The target is a HicB family protein.

Target sequence: MDSKRYTYRVTWSVEDNQYVGLCAEFPSLSWLDADQSKAFSGIVDLVAEVVADMISNKQKLPTALSEKKYSGRFAVRVPSMVHQKLALEAAERGVSMNRLVSAKLAM

Starting minibinder sequence: SMSLEEVLEKAAREGARVREMSPEEVARFIDDWIRDLEAVAREVVRNKEKVRRLARRIFKSKEAKTLFEIKLNLLYQAAQ

In silico complex, binder last:
Amino acid sequence: MDSKRYTYRVTWSVEDNQYVGLCAEFPSLSWLDADQSKAFSGIVDLVAEVVADMISNKQKLPTALSEKKYSGRFAVRVPSMVHQKLALEAAERGVSMNRLVSAKLAM
Amino acid sequence: SMSLEEVLEKAAREGARVREMSPEEVARFIDDWIRDLEAVAREVVRNKEKVRRLARRIFKSKEAKTLFEIKLNLLYQAAQ
């Protein structure tokens, strides 16, 4: 189990007036530091400790976002006017709505 | 029954003194908060950022953050 494969980021927190280290797979964890590098190493070390404790308690670890598999199929809800606009554009271009939407999302 | 917002407000009020608590008192606080969150687990899953922001303000030590995260992840897994 290599916690280094998880997705980390460091951003400035205006509320805390410090850098905050975050891990996408552990949404409740954060590490604050005035030093950007220390915020990063702090969250990496915290997650490593949490993962070690989860393993010792035989808990299921979250799947790294980088390793998740995606089918490419999903549903969205859009305003009716957006739906109409897409349908009209697809008809004008002579393509399916799926093809039109896929092309727009790939940009 | 309490809403997610009421659960968070209670935790913020009680959590204001966590840095002055013994480790045993912190563990009891964590257990109480997790129990409250379990009662509104659907809202917790939909509002993970709210829970994260509050936990960040309450817990400062690695030990408290680790204990809370372990128990919170059990809640997330059970709510799937």
């Amino acid at each position: 189990m290599d916690s280094k494969r998880y997705t980390y980021r460091v951003t400035w927190s205006v509320e805390d007036n410090q850098y905050v280290g975050l891990c996408a797979e552990f949404p409740s964890l954060s590490w604050l530091d005035a030093d950007q590098s220390k915020a990063f190493s702090g969250i990496v070390d915290l997650v490593a400790e949490v993962v070690a404790d989860m393993i010792s308690n035989k808990q299921k670890l979250p799947t790294a976002l980088s390793e998740k598999k995606y089918s490419g199929r999903f549903a969205v809800r859009v305003p009716s006017m957006v739906h109409q606009k897409l349908a009209l554009e697809a008809a004008e271009r002579g393509v399916s709505m799926n093809r039109l939407v896929s092309a727009k999302l790939a940009m | 029954s309490m809403s997610l917002e009421e659960v968070l407000e209670k935790a913020a009020r009680e959590g204001a003194r966590v840095r002055e608590m013994s480790p045993e008192e912190v563990a009891r606080f964590i257990d109480d908060w997790i129990r409250d969150l379990e009662a509104v687990a659907r809202e917790v899953v939909r509002n993970k950022e709210k829970v994260r922001r509050l936990a960040r303000r309450i817990f400062k030590s690695k030990e408290a953050k680790t204990l809370f995260e372990i128990k919170l992840n059990l809640l997330y897994q059970a709510a799937q």

All structures and effects on binding described here come from computational prediction, not from laboratory measurement.

## Candidate 1: Ile70

The binder bearing the swap of isoleucine 70 to tyrosine is predicted to engage the target less tightly than the starting design, our initial template. Ile70, in binder helix 5, rests against the target's Asp53 and Met54. With tyrosine, the binder has no reliable placement, perhaps because the ring fits poorly here. Isoleucine stays.

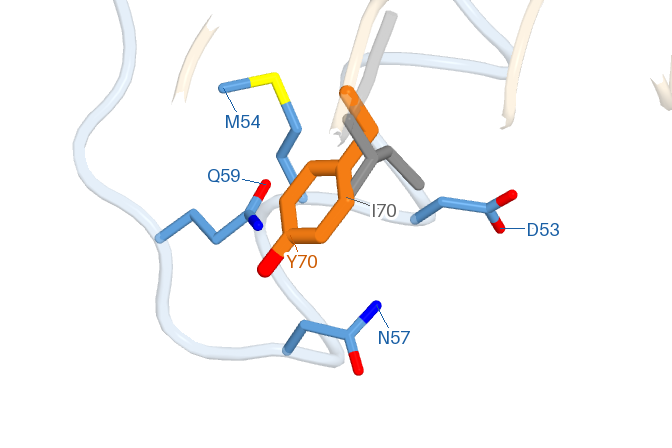
Isoleucine 70 to tyrosine, overlaid on the template pose near Asp53, Met54, Asn57 and Gln59, with the old side chain gray, the new orange and target residues blue. Throughout, dashed lines are the polar contacts of just the one model drawn; the text follows the consensus of the predictions, so the two can differ.

## Candidate 2: Glu69

Changing glutamate 69 to leucine lowers predicted affinity. This helix 5 glutamate lies against the target's Phe26, Leu29 and Val50. Such nonpolar neighbors might seem to suit leucine, yet the variant's pose is uncertain, and the contacts do not explain the loss. The swap is dropped.

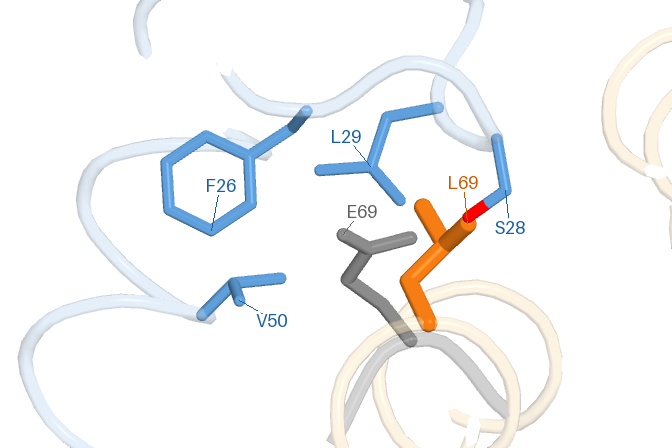
Glutamate 69 to leucine, overlaid on the template pose beside target Phe26, Ser28, Leu29 and Val50.

## Candidate 3: Lys62

The lysine 62 to arginine variant is about equal to the template in predicted binding. Lys62, in helix 5, touches the target's Trp31 and Leu46. Arginine keeps Trp31 but exchanges Leu46 for a salt bridge to target Asp45. Gain and loss may cancel, and lysine is retained.

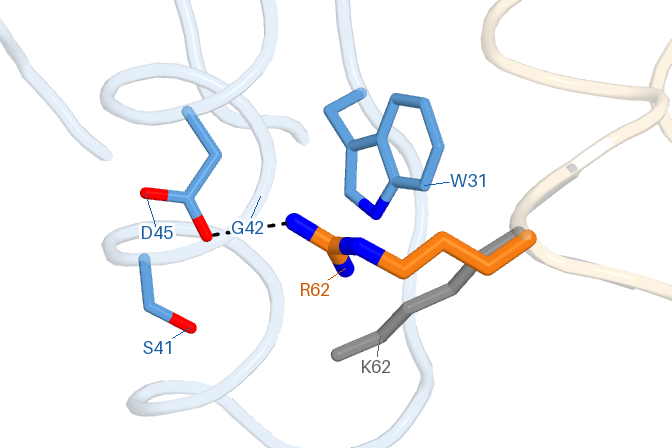
Lysine 62 to arginine, with target Trp31, Ser41, Gly42 and Asp45.

## Candidate 4: Arg52

In binder helix 4, swapping arginine 52 to methionine leaves modelled binding much as it is. Arginine contacts the target's Leu22, Pro27 and Ser28 and hydrogen-bonds to the Pro27 backbone, but sits near the like charge of target Arg9. Methionine only grazes target Ser28 and Ser30, while several contacts rearrange elsewhere. Relief of repulsion may offset the lost interactions. The template is unchanged.

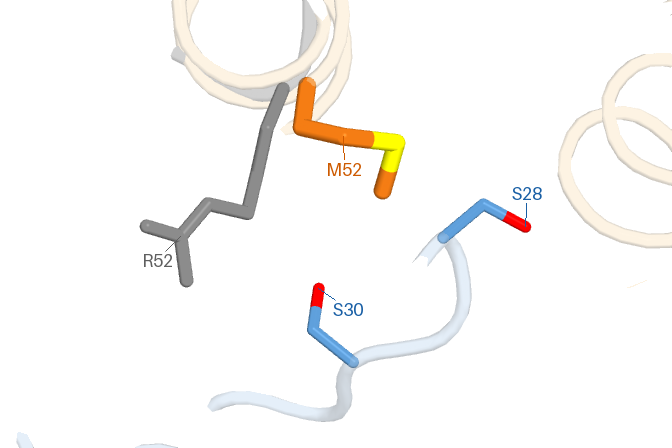
Arginine 52 to methionine, beside target Ser28 and Ser30.

## Candidate 5: Glu69

With glutamate 69 changed to phenylalanine, the binder is predicted to hold the target more tightly than the template does. The pose shifts: position 69 keeps target Leu29 but leaves Phe26 and Val50 for Leu46. Binder Arg53, Thr66 and Leu72 gain contacts with target Glu15, Leu46 and Ser28, respectively. Binder Lys62 and Lys65 lose Leu46, and Lys65 also loses its hydrogen bond to the target's Ser30 backbone.

Since leucine fares worse than glutamate, removing the charge is not a sufficient explanation. The broad aromatic ring probably suits this nonpolar surface in the shifted pose. This candidate becomes the template.

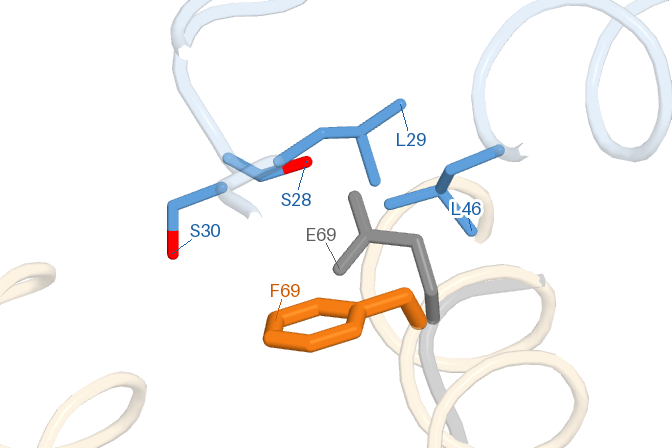
Glutamate 69 to phenylalanine, among target Ser28, Leu29, Ser30 and Leu46.

## Candidate 6: Tyr76

Swapping tyrosine 76 to glutamate reduces computed affinity. The tyrosine, in helix 5, lies against the target's Pro27 and Ser28, and aromatic rings often pair well with proline. Glutamate offers a charge in place of that flat surface, which may be why no dependable pose emerges. Tyrosine stays.

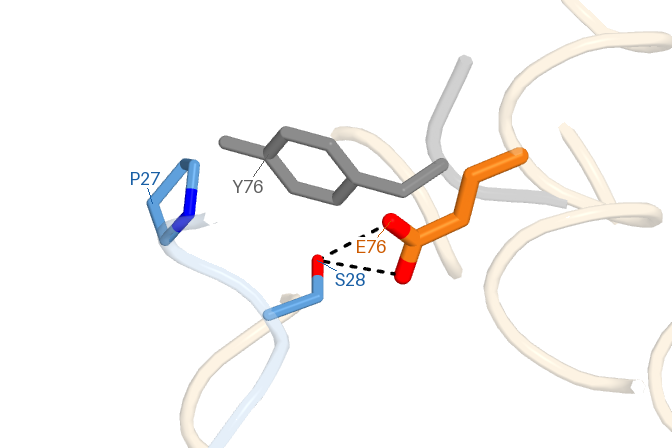
Tyrosine 76 to glutamate, next to target Pro27 and Ser28.

## Candidate 7: Leu74

The leucine 74 to arginine variant is a stronger predicted binder than the template. From helix 5, leucine only brushes the target's Asp53 and Gln59. The longer, positive arginine forms a salt bridge with Asp53, which plausibly outweighs a lost contact between binder Asn73 and target Phe26. Arg74 joins Phe69 in the template.

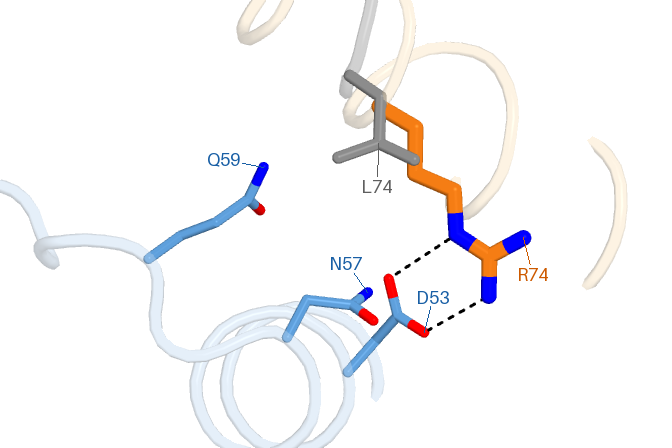
Leucine 74 to arginine, with target Asp53, Asn57 and Gln59.

## Candidate 8: Arg57

In helix 4, changing arginine 57 to lysine leaves predicted binding essentially as it is. Arginine forms a salt bridge with the target's Glu15 and touches Asp16, whereas lysine finds no consistent partner. Those contacts appear dispensable, at least while the positive charge remains. The template keeps arginine.

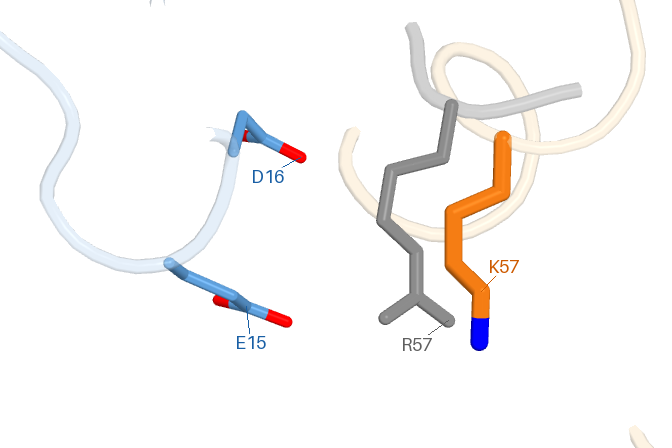
Arginine 57 to lysine, near target Glu15 and Asp16.

## Candidate 9: Leu72

The binder carrying leucine 72 to asparagine is expected to engage the target far less tightly than the template does. Leu72, in helix 5, touches only target Ser28, yet the variant cannot be placed with confidence. That contact hardly explains so large a loss. Asparagine is polar and a poorer helix former, so it may also unsettle the binder itself. Leucine stays.

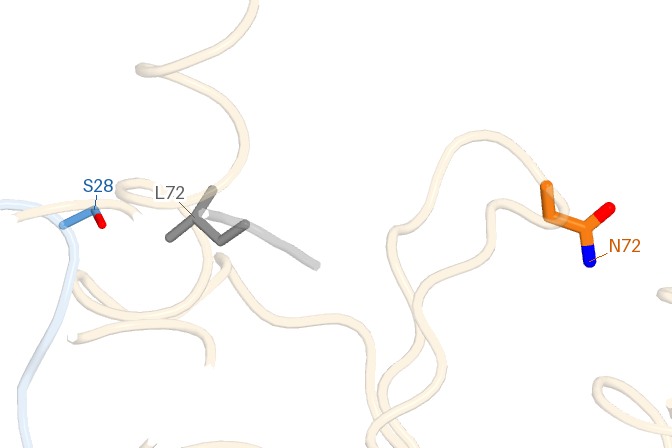
Leucine 72 to asparagine, overlaid on the template pose beside target Ser28.

## Candidate 10: Phe69

Changing phenylalanine 69 to arginine sharply lowers predicted affinity. In the current template, the ring nestles among the target's Ser28, Leu29, Ser30 and Leu46. Arginine yields no well-defined complex, probably because its charged tip is costly to bury beside the leucines. Phenylalanine is retained.

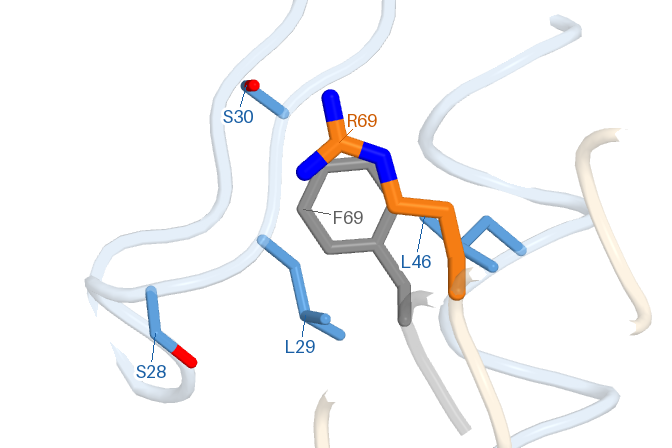
Phenylalanine 69 to arginine, among target Ser28, Leu29, Ser30 and Leu46.

## Candidate 11: Asn73

The asparagine 73 to methionine variant is modelled as a much weaker binder than the template. Asn73, in helix 5, sits against the target's Val50. Although methionine seems a natural partner for valine, the binder's position becomes uncertain. There may be too little room for a longer side chain, and the swap is set aside.

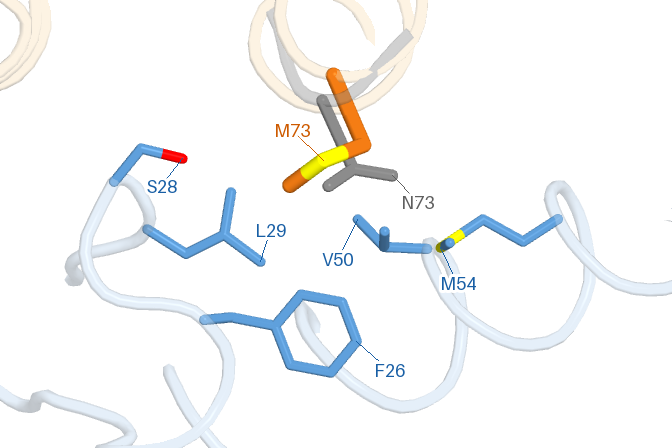
Asparagine 73 to methionine, with target Phe26, Ser28, Leu29, Val50 and Met54.

## Candidate 12: Asn73

At the same position, swapping asparagine 73 to glutamate greatly weakens predicted binding. Glutamate keeps target Val50, reaches Phe26 and hydrogen-bonds to Ser28, while binder Lys48 loses contact with target Pro27. Added contacts need not be beneficial: glutamate, like methionine, is longer than asparagine, and may also pay to bury its charge. Asparagine stays.

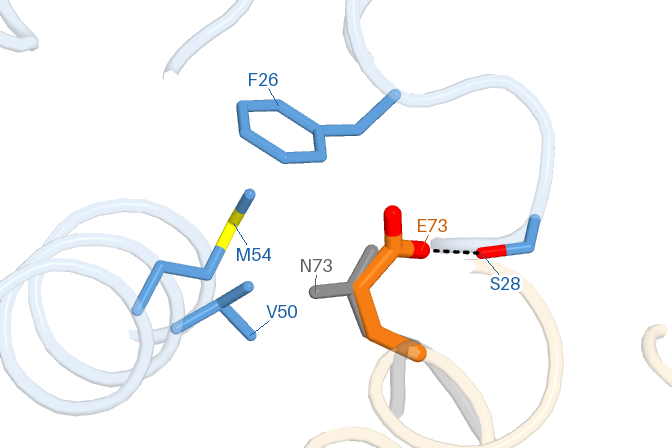
Asparagine 73 to glutamate, with target Phe26, Ser28, Val50 and Met54.

## Candidate 13: Lys48

The binder bearing lysine 48 to leucine is predicted to grip the target more tightly than the template does. Lysine, in helix 4, touches the target's Pro27; leucine covers both Pro27 and Ser28. A branched hydrocarbon probably fits this loop better than a flexible chain whose charge has no partner there. Leu48 is carried forward with Phe69 and Arg74.

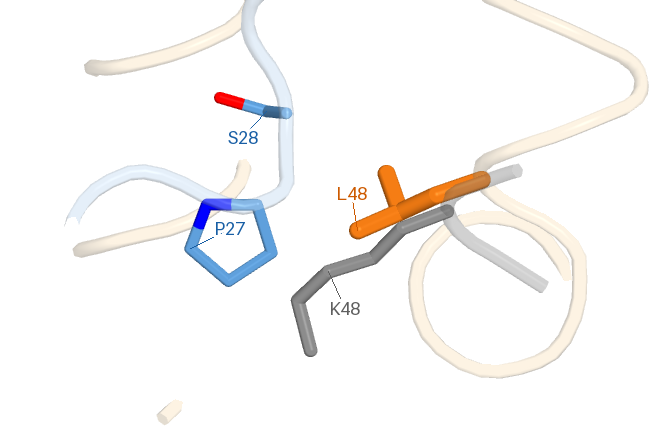
Lysine 48 to leucine, beside target Pro27 and Ser28.

## Candidate 14: Lys62

Swapping lysine 62 to tyrosine keeps computed affinity about the same. Both side chains lean on the target's Trp31. Elsewhere, binder Arg52 gains a hydrogen bond to the backbone of target Leu29, and binder Thr66 loses target Leu46. Lysine, arginine and tyrosine all reach Trp31, which may explain this position's tolerance. Lysine remains.

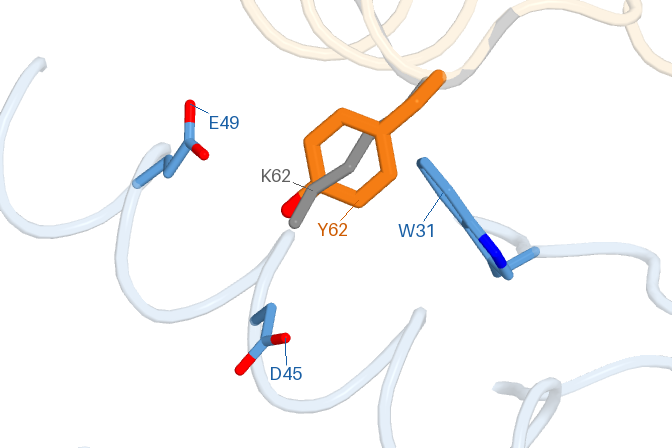
Lysine 62 to tyrosine, near target Trp31, Asp45 and Glu49.

## Candidate 15: Thr66

The threonine 66 to valine variant is comparable to the template in predicted binding. Threonine, in helix 5, meets the target's Leu46 and Glu49; valine keeps both and adds Trp31. The two side chains are nearly alike in shape, suggesting that the hydroxyl matters little. The template keeps threonine.

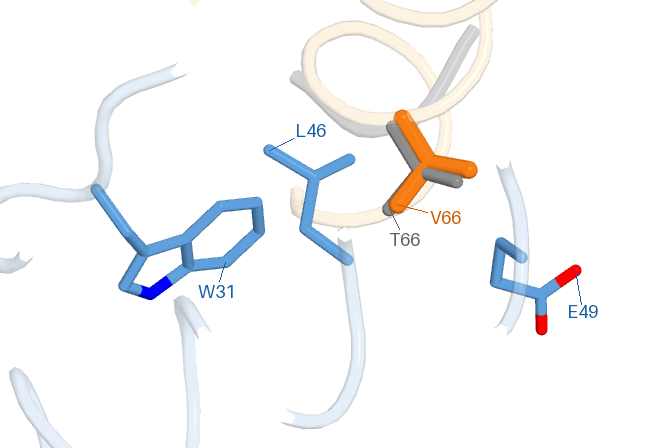
Threonine 66 to valine, with target Trp31, Leu46 and Glu49.

## Candidate 16: Tyr76

Near the binder's C-terminus, changing tyrosine 76 to leucine weakens modelled binding. Tyrosine covers the target's Pro27 and Ser28, but leucine merely skims Ser28. New contacts from binder Arg52 to target Ser30 and binder Gln77 to target Gln59 do not compensate. Together with the glutamate result, this suggests a need for the ring's reach and flat face, so tyrosine stays.

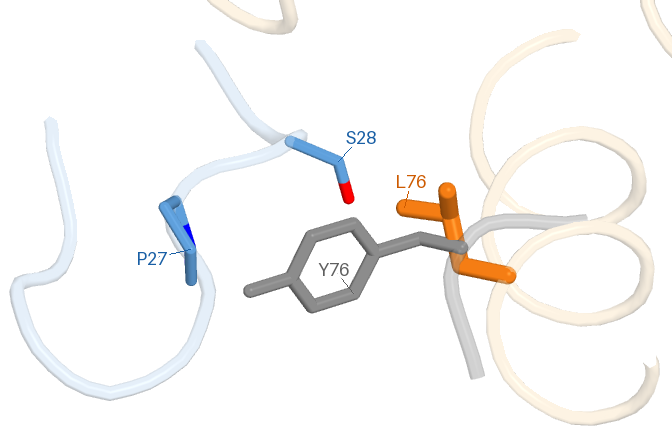
Tyrosine 76 to leucine, next to target Pro27 and Ser28.

## Candidate 17: Ile70

With isoleucine 70 swapped to glutamine, the binder is expected to hold the target less tightly than the template does. Isoleucine presses against target Asp53, whereas glutamine makes only glancing contact with Glu49, Val50 and Asp53. Since tyrosine also loses ground, a compact nonpolar side chain seems to fit better. Isoleucine is retained.

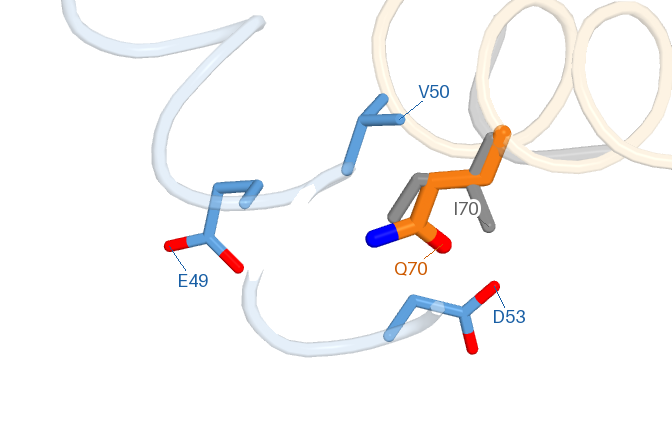
Isoleucine 70 to glutamine, near target Glu49, Val50 and Asp53.

## Candidate 18: Arg74

Changing arginine 74 to asparagine leaves predicted affinity roughly unchanged. The salt bridge disappears, and asparagine scarcely reaches the target's Asp53 and Gln59. Meanwhile, binder Lys62 pairs with target Asp45, binder Asn73 regains target Phe26, and binder Glu49 approaches the like charge of target Asp16. The gains may replace the bridge, or arginine's advantage over leucine may partly reflect simple polarity. Arginine stays.

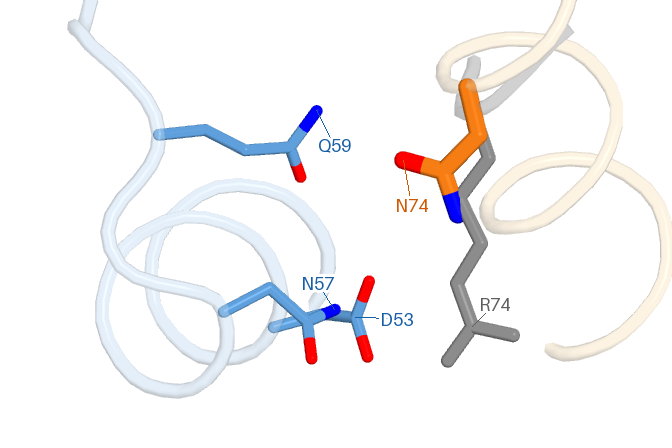
Arginine 74 to asparagine, with target Asp53, Asn57 and Gln59.

## Candidate 19: Asn73

The asparagine 73 to glutamate variant, now made with Leu48 present, is a weaker predicted binder than the template. Glutamate again keeps target Val50 and adds Phe26 and a hydrogen bond to Ser28. Binder Lys62 gains a salt bridge to target Asp45, while binder Glu49 nears the similarly negative target Asp16. A loss in both backgrounds points to glutamate's own length or charge, and the swap is dropped.

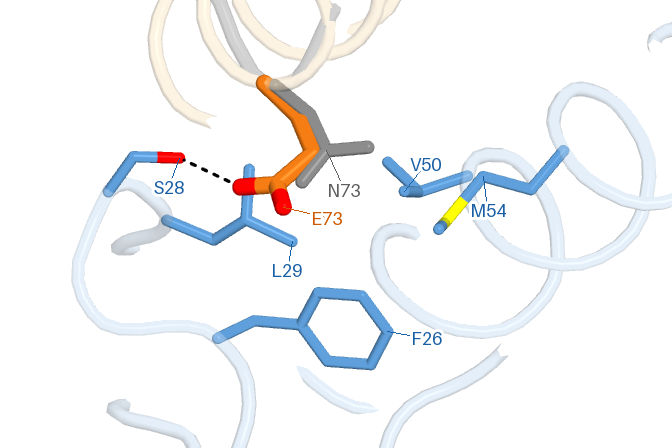
Asparagine 73 to glutamate, among target Phe26, Ser28, Leu29, Val50 and Met54.

## What the predictions favor

The best design is candidate 13, which combines lysine 48 to leucine, glutamate 69 to phenylalanine and leucine 74 to arginine. Its predicted binding is far better than the starting design's, and its interface is modelled with confidence.

Final sequence: SMSLEEVLEKAAREGARVREMSPEEVARFIDDWIRDLEAVAREVVRNLEKVRRLARRIFKSKEAKTLFFIKLNRLYQAAQ

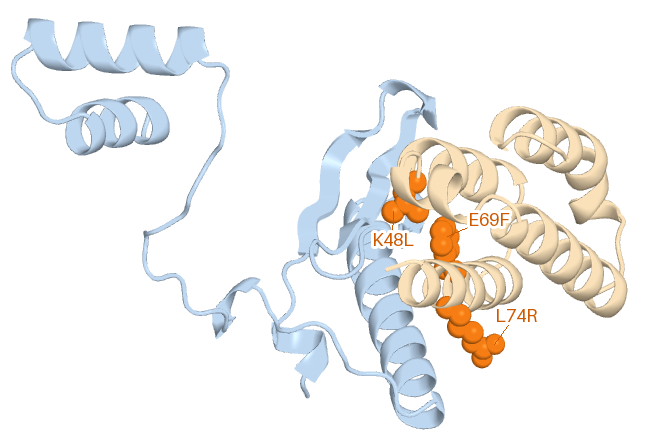
The final complex, with the target pale blue, the binder pale orange, and binder Leu48, Phe69 and Arg74 as orange spheres.

The predictions favor a binder that covers the target's loop from Pro27 to Ser30 with nonpolar and aromatic side chains: leucines at binder positions 48 and 72, tyrosine at 76, and phenylalanine at 69, which also reaches target Leu46. Facing the target helix that carries Val50 and Asp53, they favor a short asparagine at 73, a compact isoleucine at 70 and a polar residue at 74, where arginine and asparagine perform similarly. Binder positions 52, 57, 62 and 66 tolerate the swaps tried, without clear gain.

The changes to avoid, by these predictions, are a charge or leucine in place of the rings at 69 and 76, asparagine at 72, tyrosine or glutamine at 70, and longer side chains such as methionine or glutamate at 73, even when they add contacts.